Student: What is the target, and where does the binder sit on it?

Tutor: It is Cas2, a CRISPR-associated endoribonuclease from Megasphaera. The binder, a nanobody, covers a helix and neighbouring strands, where charged and aromatic side chains lie beside exposed backbone. All structures and binding effects here are computed estimates that experiments would have to confirm.

Student: The target sequence is MEVVLSMRYLICYDIADTKLRTKVAKYLEGFAFRIQYSVFMCENTEKGMAEVYKRLIVLTHDASKKAILIVPLCRSCESKMKTLGTAIESETYCIIA

The starting nanobody is EVQLVESGGGLVQPGGSLRLSCAASGSISSFTNNAWYRQAPGKGRELVAGINRSGNTLYADSVKGRFTISRDNAKNTLYLQMNSLRPEDTAVYYCAFIDYDDETESETNYWGQGTLVTVSS

Co-folded model of the target and the binder:
Amino acid sequence: MEVVLSMRYLICYDIADTKLRTKVAKYLEGFAFRIQYSVFMCENTEKGMAEVYKRLIVLTHDASKKAILIVPLCRSCESKMKTLGTAIESETYCIIA
Amino acid sequence: EVQLVESGGGLVQPGGSLRLSCAASGSISSFTNNAWYRQAPGKGRELVAGINRSGNTLYADSVKGRFTISRDNAKNTLYLQMNSLRPEDTAVYYCAFIDYDDETESETNYWGQGTLVTVSS
Repeated sequence: MEVVLSMRYLICYDIADTKLRTKVAKYLEGFAFRIQYSVFMCENTEKGMAEVYKRLIVLTHDASKKAILIVPLCRSCESKMKTLGTAIESETYCIIA
Repeated sequence: EVQLVESGGGLVQPGGSLRLSCAASGSISSFTNNAWYRQAPGKGRELVAGINRSGNTLYADSVKGRFTISRDNAKNTLYLQMNSLRPEDTAVYYCAFIDYDDETESETNYWGQGTLVTVSS
């Protein structure tokens, strides 16, 4: 019996070309949840994320300015994440919206 | 422009269930995300559950296995089924529709007015 472990991953990118940026976003939306403009989160196996990485290489191979970061998150680490800003309505302690 | 109206909140005992609804005045499936957030007194607003236009979901770790997000695109309604409720789930729950536009590099958010859920014995 083999247990295939699934983890949460952050996928972050900085892609200058608008056409390419749109293609990457549409690809990621097919399996991941967009949490910020250039940040997606998904659950996937290590093997599944290796395939995502290979696909991203193909999608972006012609780009001159690109940066892509894939970060595995343990559950305890995820619970310590903090956000600030208006992208996801997060400031509430002094202002009632 | 889309108007959102939440319903289904109320007082429930621990271990109980509630189903929240968010009725929209227009199409909800074209938005990048449909989501439920909650805000407890003295705390920031936090994502509870989201579903993107492709049907992929994300849950806060604290509610995973107890809450289920779903939607009915024909009725333009977003749902949150909340089971095994706990006192720490007490909060005002908001539905939100969020659009990310890669062409203009912009984010647009639509929020409901919120529905109160109180879990107390």

Which residues meet?

Tutor: Numbering runs sequentially along each chain, without an antibody scheme. The binder's CDR1 and CDR2 face the target's stretch from Glu29 to Arg34, while CDR3 reaches the target's Arg21, Arg34 and Tyr37. Substitutions always refer to the binder.

Student: What is expected from the first round, Y100N with D102W?

Tutor: Binding is predicted to be much impaired. Tyr100 packs against target Arg34, Gln36 and Tyr37, and Asp102 forms a salt bridge with Arg34. The variant has no reliable pose, so its contacts are unknown, but losing both that ring and that charge is a plausible cause.

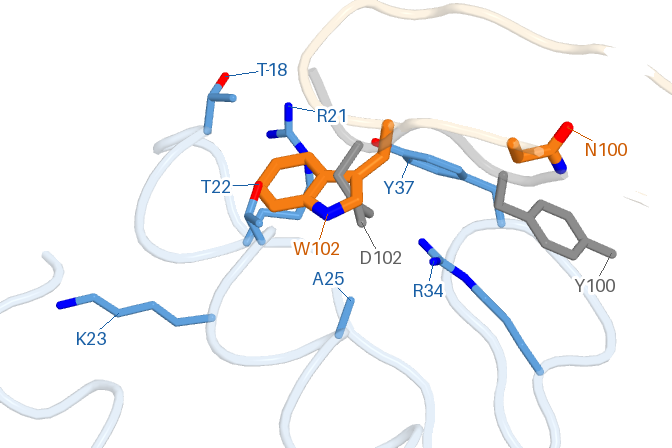
D102W and Y100N laid onto the earlier pose near target Arg21, Arg34 and Tyr37, with old side chains gray, new ones orange and target residues blue. Here and below, any dashes link polar atoms that lie close in one sampled model; the text follows the consensus of the predictions, so the two can differ.

Student: Do N52V and D102Q undermine the starting design?

Tutor: Yes, predicted binding weakens, and the pose is uncertain. Valine cannot make Asn52's side-chain hydrogen bonds to the backbone of target Glu29 and Ala32, and glutamine lacks Asp102's charge. Either could matter.

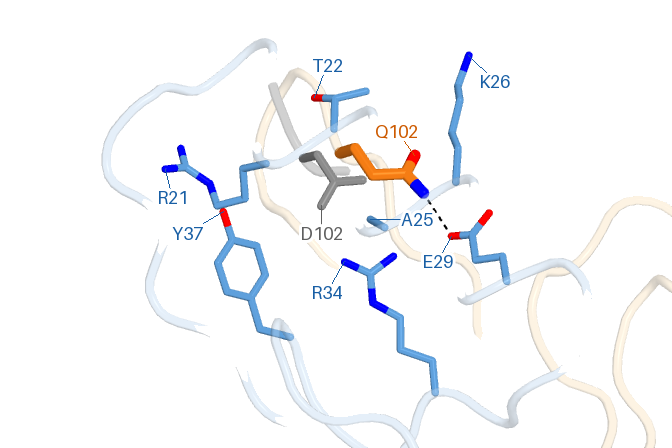
D102Q near target Arg21, Arg34 and Tyr37.

Student: Could T32K with D102Q boost predicted binding?

Tutor: No, the pair is predicted to reduce binding, again without a dependable pose. Thr32 in CDR1 rests against target Arg34, so lysine may bring repulsion just as D102Q removes that arginine's acidic partner.

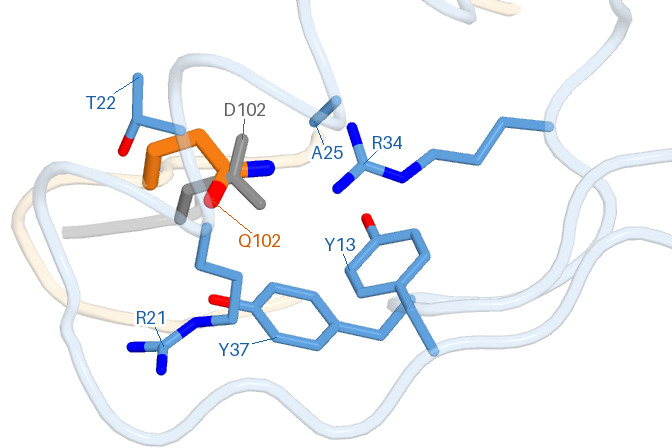
D102Q beside target Arg21, Thr22 and Arg34.

Student: How should N33D, Y100L and D102Y fare?

Tutor: They are expected to do worse than the start. Asn33 touches target Phe33 and bonds to Arg34's backbone, whereas Asp33 sits near the like-charged Glu29. Leu100 loses target Gln36. Tyr102 gains hydrogen bonds to target Glu29 and Arg34 but gives up the salt bridge, and the pose shifts.

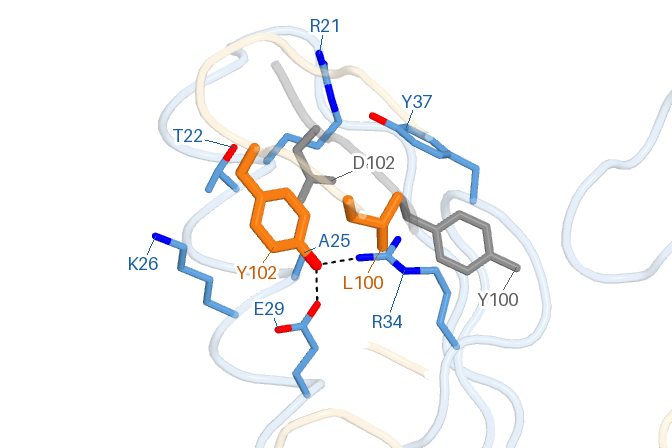
D102Y and Y100L near target Glu29, Arg34 and Tyr37.

Student: Do N33W and E103N set the design back?

Tutor: Yes, predicted binding falls sharply, and no convincing pose emerges. Glu103 only grazes target Thr18 and Thr22, so I suspect the bulky tryptophan, which may not fit Asn33's place against the target strand.

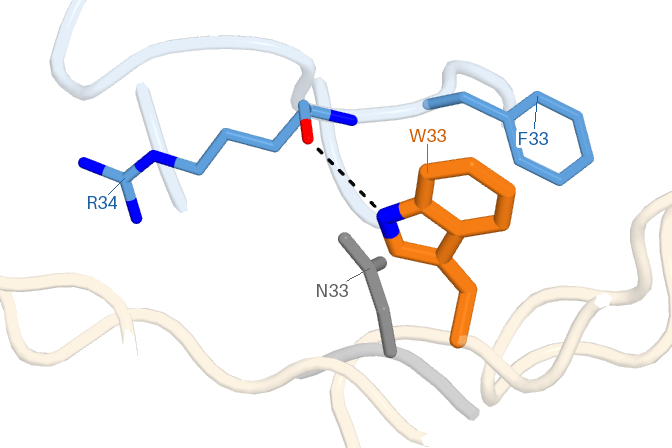
N33W beside target Phe33 and Arg34.

Student: Might G50N and Y59W strengthen modelled binding?

Tutor: No, they are expected to weaken it. In CDR2, Trp59 keeps Tyr59's backbone hydrogen bond to target Arg8. Asn50 presses on target Phe33, which glycine only brushes. The pose moves and binder Asn56 loses its bond to target Glu29, perhaps because position 50 has little room.

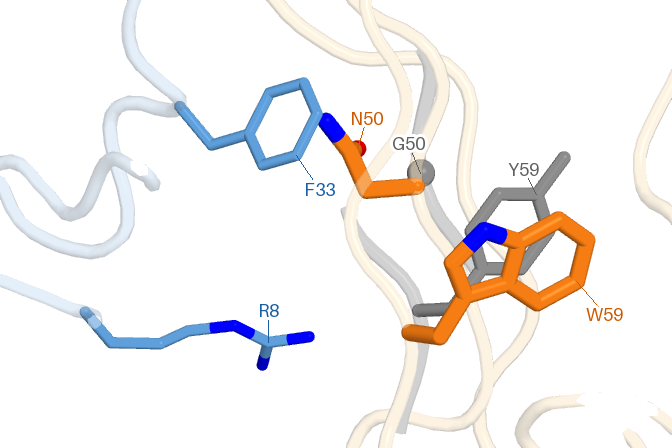
Y59W and G50N with target Arg8 and Phe33.

Student: What is the forecast for S54G, E105D and E107N?

Tutor: Computed binding is weaker than at the start. Gly54 loses serine's hydrogen bond to the backbone of target Glu29. The shorter Asp105 still touches target Tyr37 but loses the salt bridge to Arg21. Asn107 gains a bond to target Ala87's backbone, apparently too little to compensate.

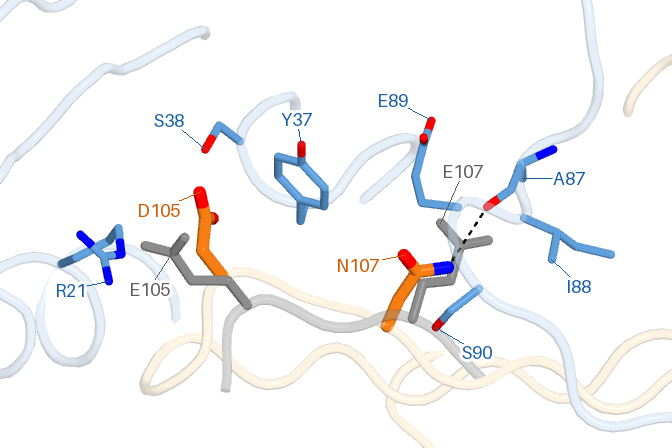
E105D and E107N near target Arg21, Tyr37 and Ala87.

Student: Do S54N and D102E undermine what already works?

Tutor: No, they are predicted to build on it, giving the best design so far, and both carry forward. Asn54 keeps the bond to target Glu29's backbone. In a shifted pose, Glu102 forms salt bridges with both target Arg21 and Arg34 and adds a hydrogen bond to Tyr37. Its longer reach is a plausible explanation, though neither substitution appears alone.

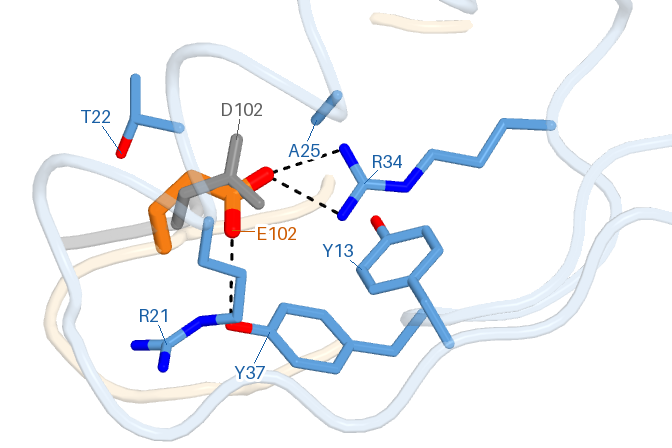
D102E among target Arg21, Arg34 and Tyr37.

Student: Could G50S and N109D boost predicted binding from there?

Tutor: No, binding is expected to drop. Asn109 in CDR3 only skims target Thr86, and aspartate makes no lasting contact. Ser50 packs against target Phe33, while the pose shifts, parting binder Leu58 from target Met41 and binder Tyr59 from target Arg8. Crowding at position 50 may be responsible.

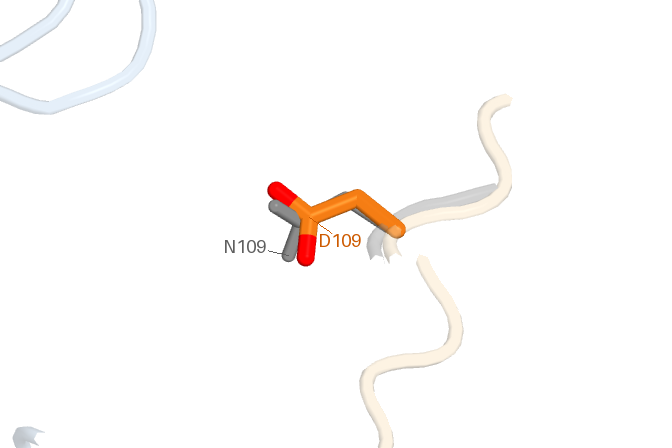
N109D, with the old binder laid onto the new pose and no target residue close enough to draw.

Student: What do you expect of Y100F, E105R and E107Q?

Tutor: Modelled binding is comparable to that of the best design so far, which stays. Phe100 keeps the ring's packing but loses a hydrogen bond to target Ile35's backbone. Arg105 trades the salt bridge with target Arg21 for a like-charge approach, yet still packs there and bonds to Ile15's backbone. Gln107 remains peripheral.

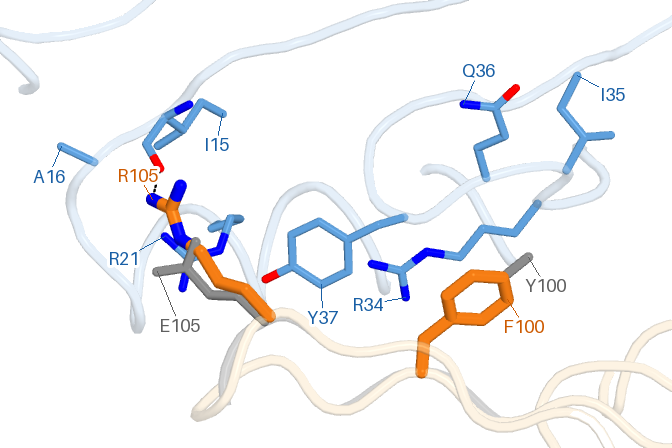
Y100F and E105R near target Ile15, Arg21, Ile35 and Tyr37.

Student: Do Y59I, D101N and S106N cost anything?

Tutor: No, predicted binding keeps pace, and they are not retained. Ile59 holds target Arg8 through its backbone, as tyrosine does, so the side chain may matter little. Binder positions 101 and 106 only brush target Tyr37, before and after.

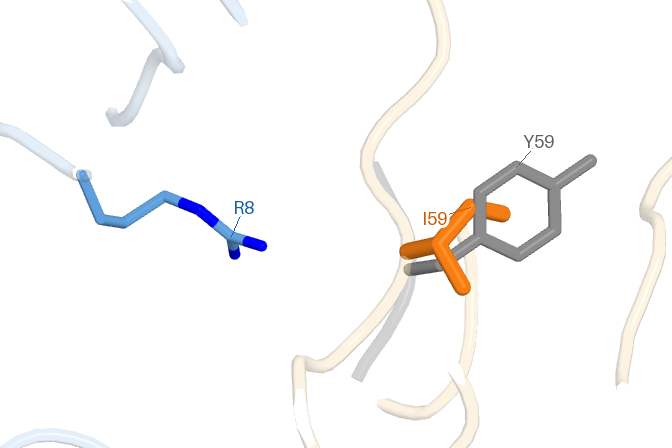
Y59I beside target Arg8.

Student: Could Y100F and E105R alone improve computed binding?

Tutor: No, it is expected to stay level, so the best design so far stands. Phe100 again packs on target Arg34, Gln36 and Tyr37, and Arg105 reaches Ile15's backbone. That new hydrogen bond may offset the lost polar contacts, or those may contribute little.

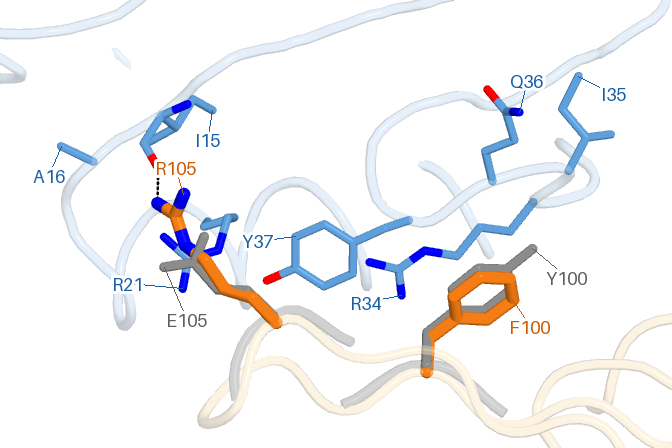
Y100F and E105R with target Ile15, Arg21, Arg34 and Tyr37.

Student: What is the outlook for G50Y with N56L?

Tutor: Binding is predicted to be impaired. Leu56 gives up asparagine's bonds to the backbone of target Glu29 and Gly30, and packs on Phe31 and Phe33. Tyr50 lies against target Phe33 and bonds to Arg34's backbone, while binder Asn33 loses those very contacts. The tyrosine seems to displace it.

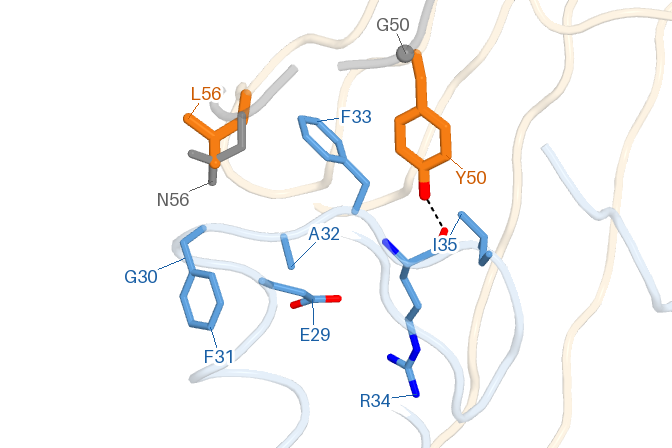
N56L and G50Y along the target from Glu29 to Ile35.

Student: Do G50D, N54S and N109F undermine the best design so far?

Tutor: Yes, by a wide predicted margin. Ser54 keeps the bond to target Glu29, Phe109 finds no stable partner, and Asp50 hardly meets target Phe33. These contacts don't explain the size of the drop, but the pose shifts, costing contacts with target Arg8, Phe31 and Phe33.

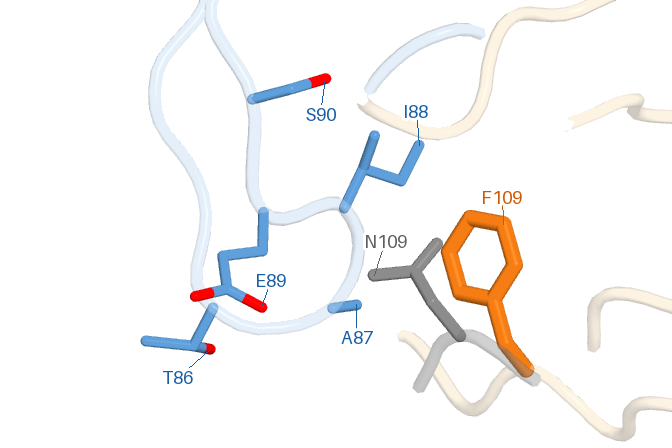
N109F near target Thr86, Ala87 and Ile88.

Student: Could N56V, Y100F and E105R boost modelled binding?

Tutor: Yes, they are predicted to, and all three carry forward in a new best design so far. Val56 exchanges asparagine's backbone bonds for packing on target Phe31 and Ala32. Phe100 packs as before, and Arg105 now bonds to target Ala16's backbone. Since that pair alone is predicted to be neutral, N56V appears to make the difference, perhaps because a compact hydrophobic group suits this patch.

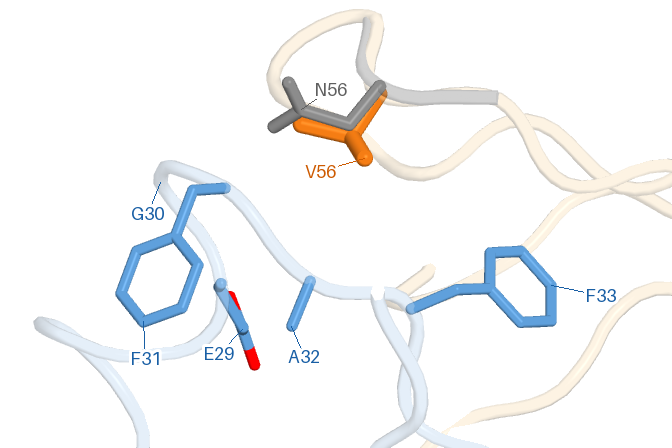
N56V beside target Phe31 and Ala32.

Student: How should L58Y, Y59R and Y110H compare?

Tutor: Expected binding is about the same, and they are not kept. Tyr58 preserves leucine's packing on target Phe33 and Met41 and adds Arg8, without apparent benefit. Arg59 retains the backbone bond to target Arg8, and binder position 110 has no consistent contact either way.

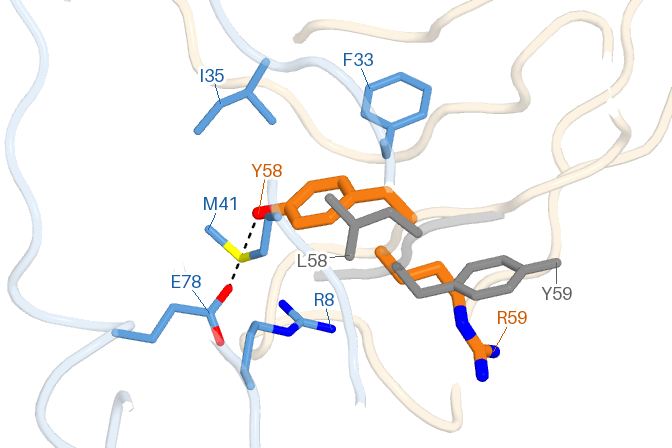
L58Y and Y59R near target Arg8, Phe33 and Met41.

Student: Do S106T and E107Q disturb anything?

Tutor: No, predicted binding holds, and the best design so far is unchanged. Both CDR3 positions only graze target Tyr37, with Gln107 also skimming Ile88, so modest changes at this edge probably count for little.

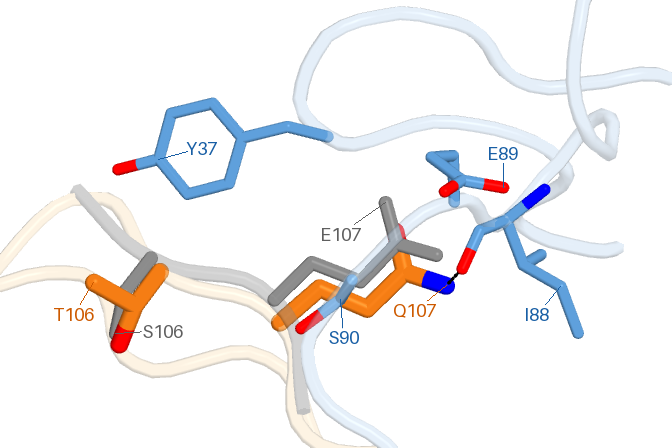
E107Q and S106T near target Tyr37 and Ile88.

Student: Might F100I and E102S tighten predicted binding?

Tutor: No, they are expected to reduce it greatly. Ile100 loses the ring's contact with target Gln36. Ser102 hydrogen-bonds to target Arg21 and Arg34, but both salt bridges and its predecessor's hold on Tyr37 disappear, and the pose shifts. Either loss could contribute.

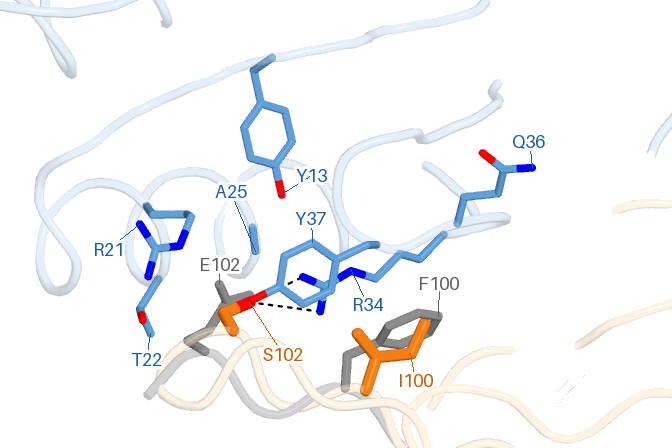
E102S and F100I among target Arg21, Arg34, Gln36 and Tyr37.

Student: Which design comes out best overall?

Tutor: The one carrying S54N, N56V, Y100F, D102E and E105R. It is predicted to bind far better than the start, with moderate confidence in the modelled interface.

Its sequence is EVQLVESGGGLVQPGGSLRLSCAASGSISSFTNNAWYRQAPGKGRELVAGINRNGVTLYADSVKGRFTISRDNAKNTLYLQMNSLRPEDTAVYYCAFIDFDEETRSETNYWGQGTLVTVSS

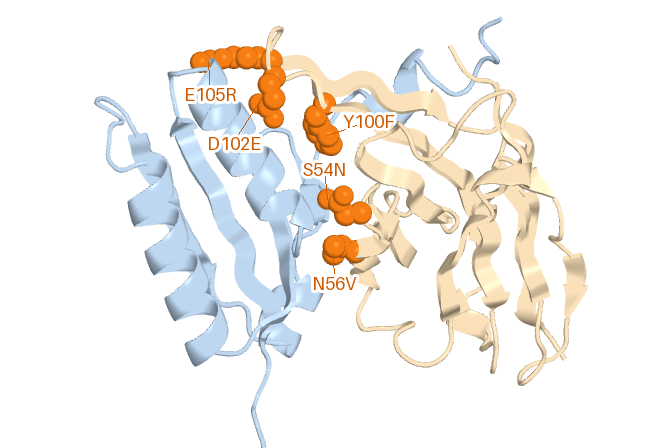
The whole final complex, with the target pale blue, the binder pale orange and side chains that differ from the start as orange spheres.

Student: So what does this target want from a binder?

Tutor: In CDR3, the predictions favor an aromatic ring at 100, against target Arg34, Gln36 and Tyr37, and an acid at 102, preferably glutamate spanning Arg21 and Arg34. Position 105 accepts long side chains of either charge.

Along the target's Glu29 to Arg34, they favor binder Asn33, Asn52 and Asn54 bonding to exposed backbone, Arg53 pairing with Glu29, and a compact hydrophobic valine at 56. Leucine or tyrosine at 58 covers target Phe33 and Met41, while binder position 59 works through its backbone and tolerates varied side chains.

They argue against removing the charge at 102 or the ring at 100, putting bulk or an acid at 33, and replacing Gly50. Those changes always come with other substitutions, so these cautions are inferences, but every variant carrying one is predicted to bind less well.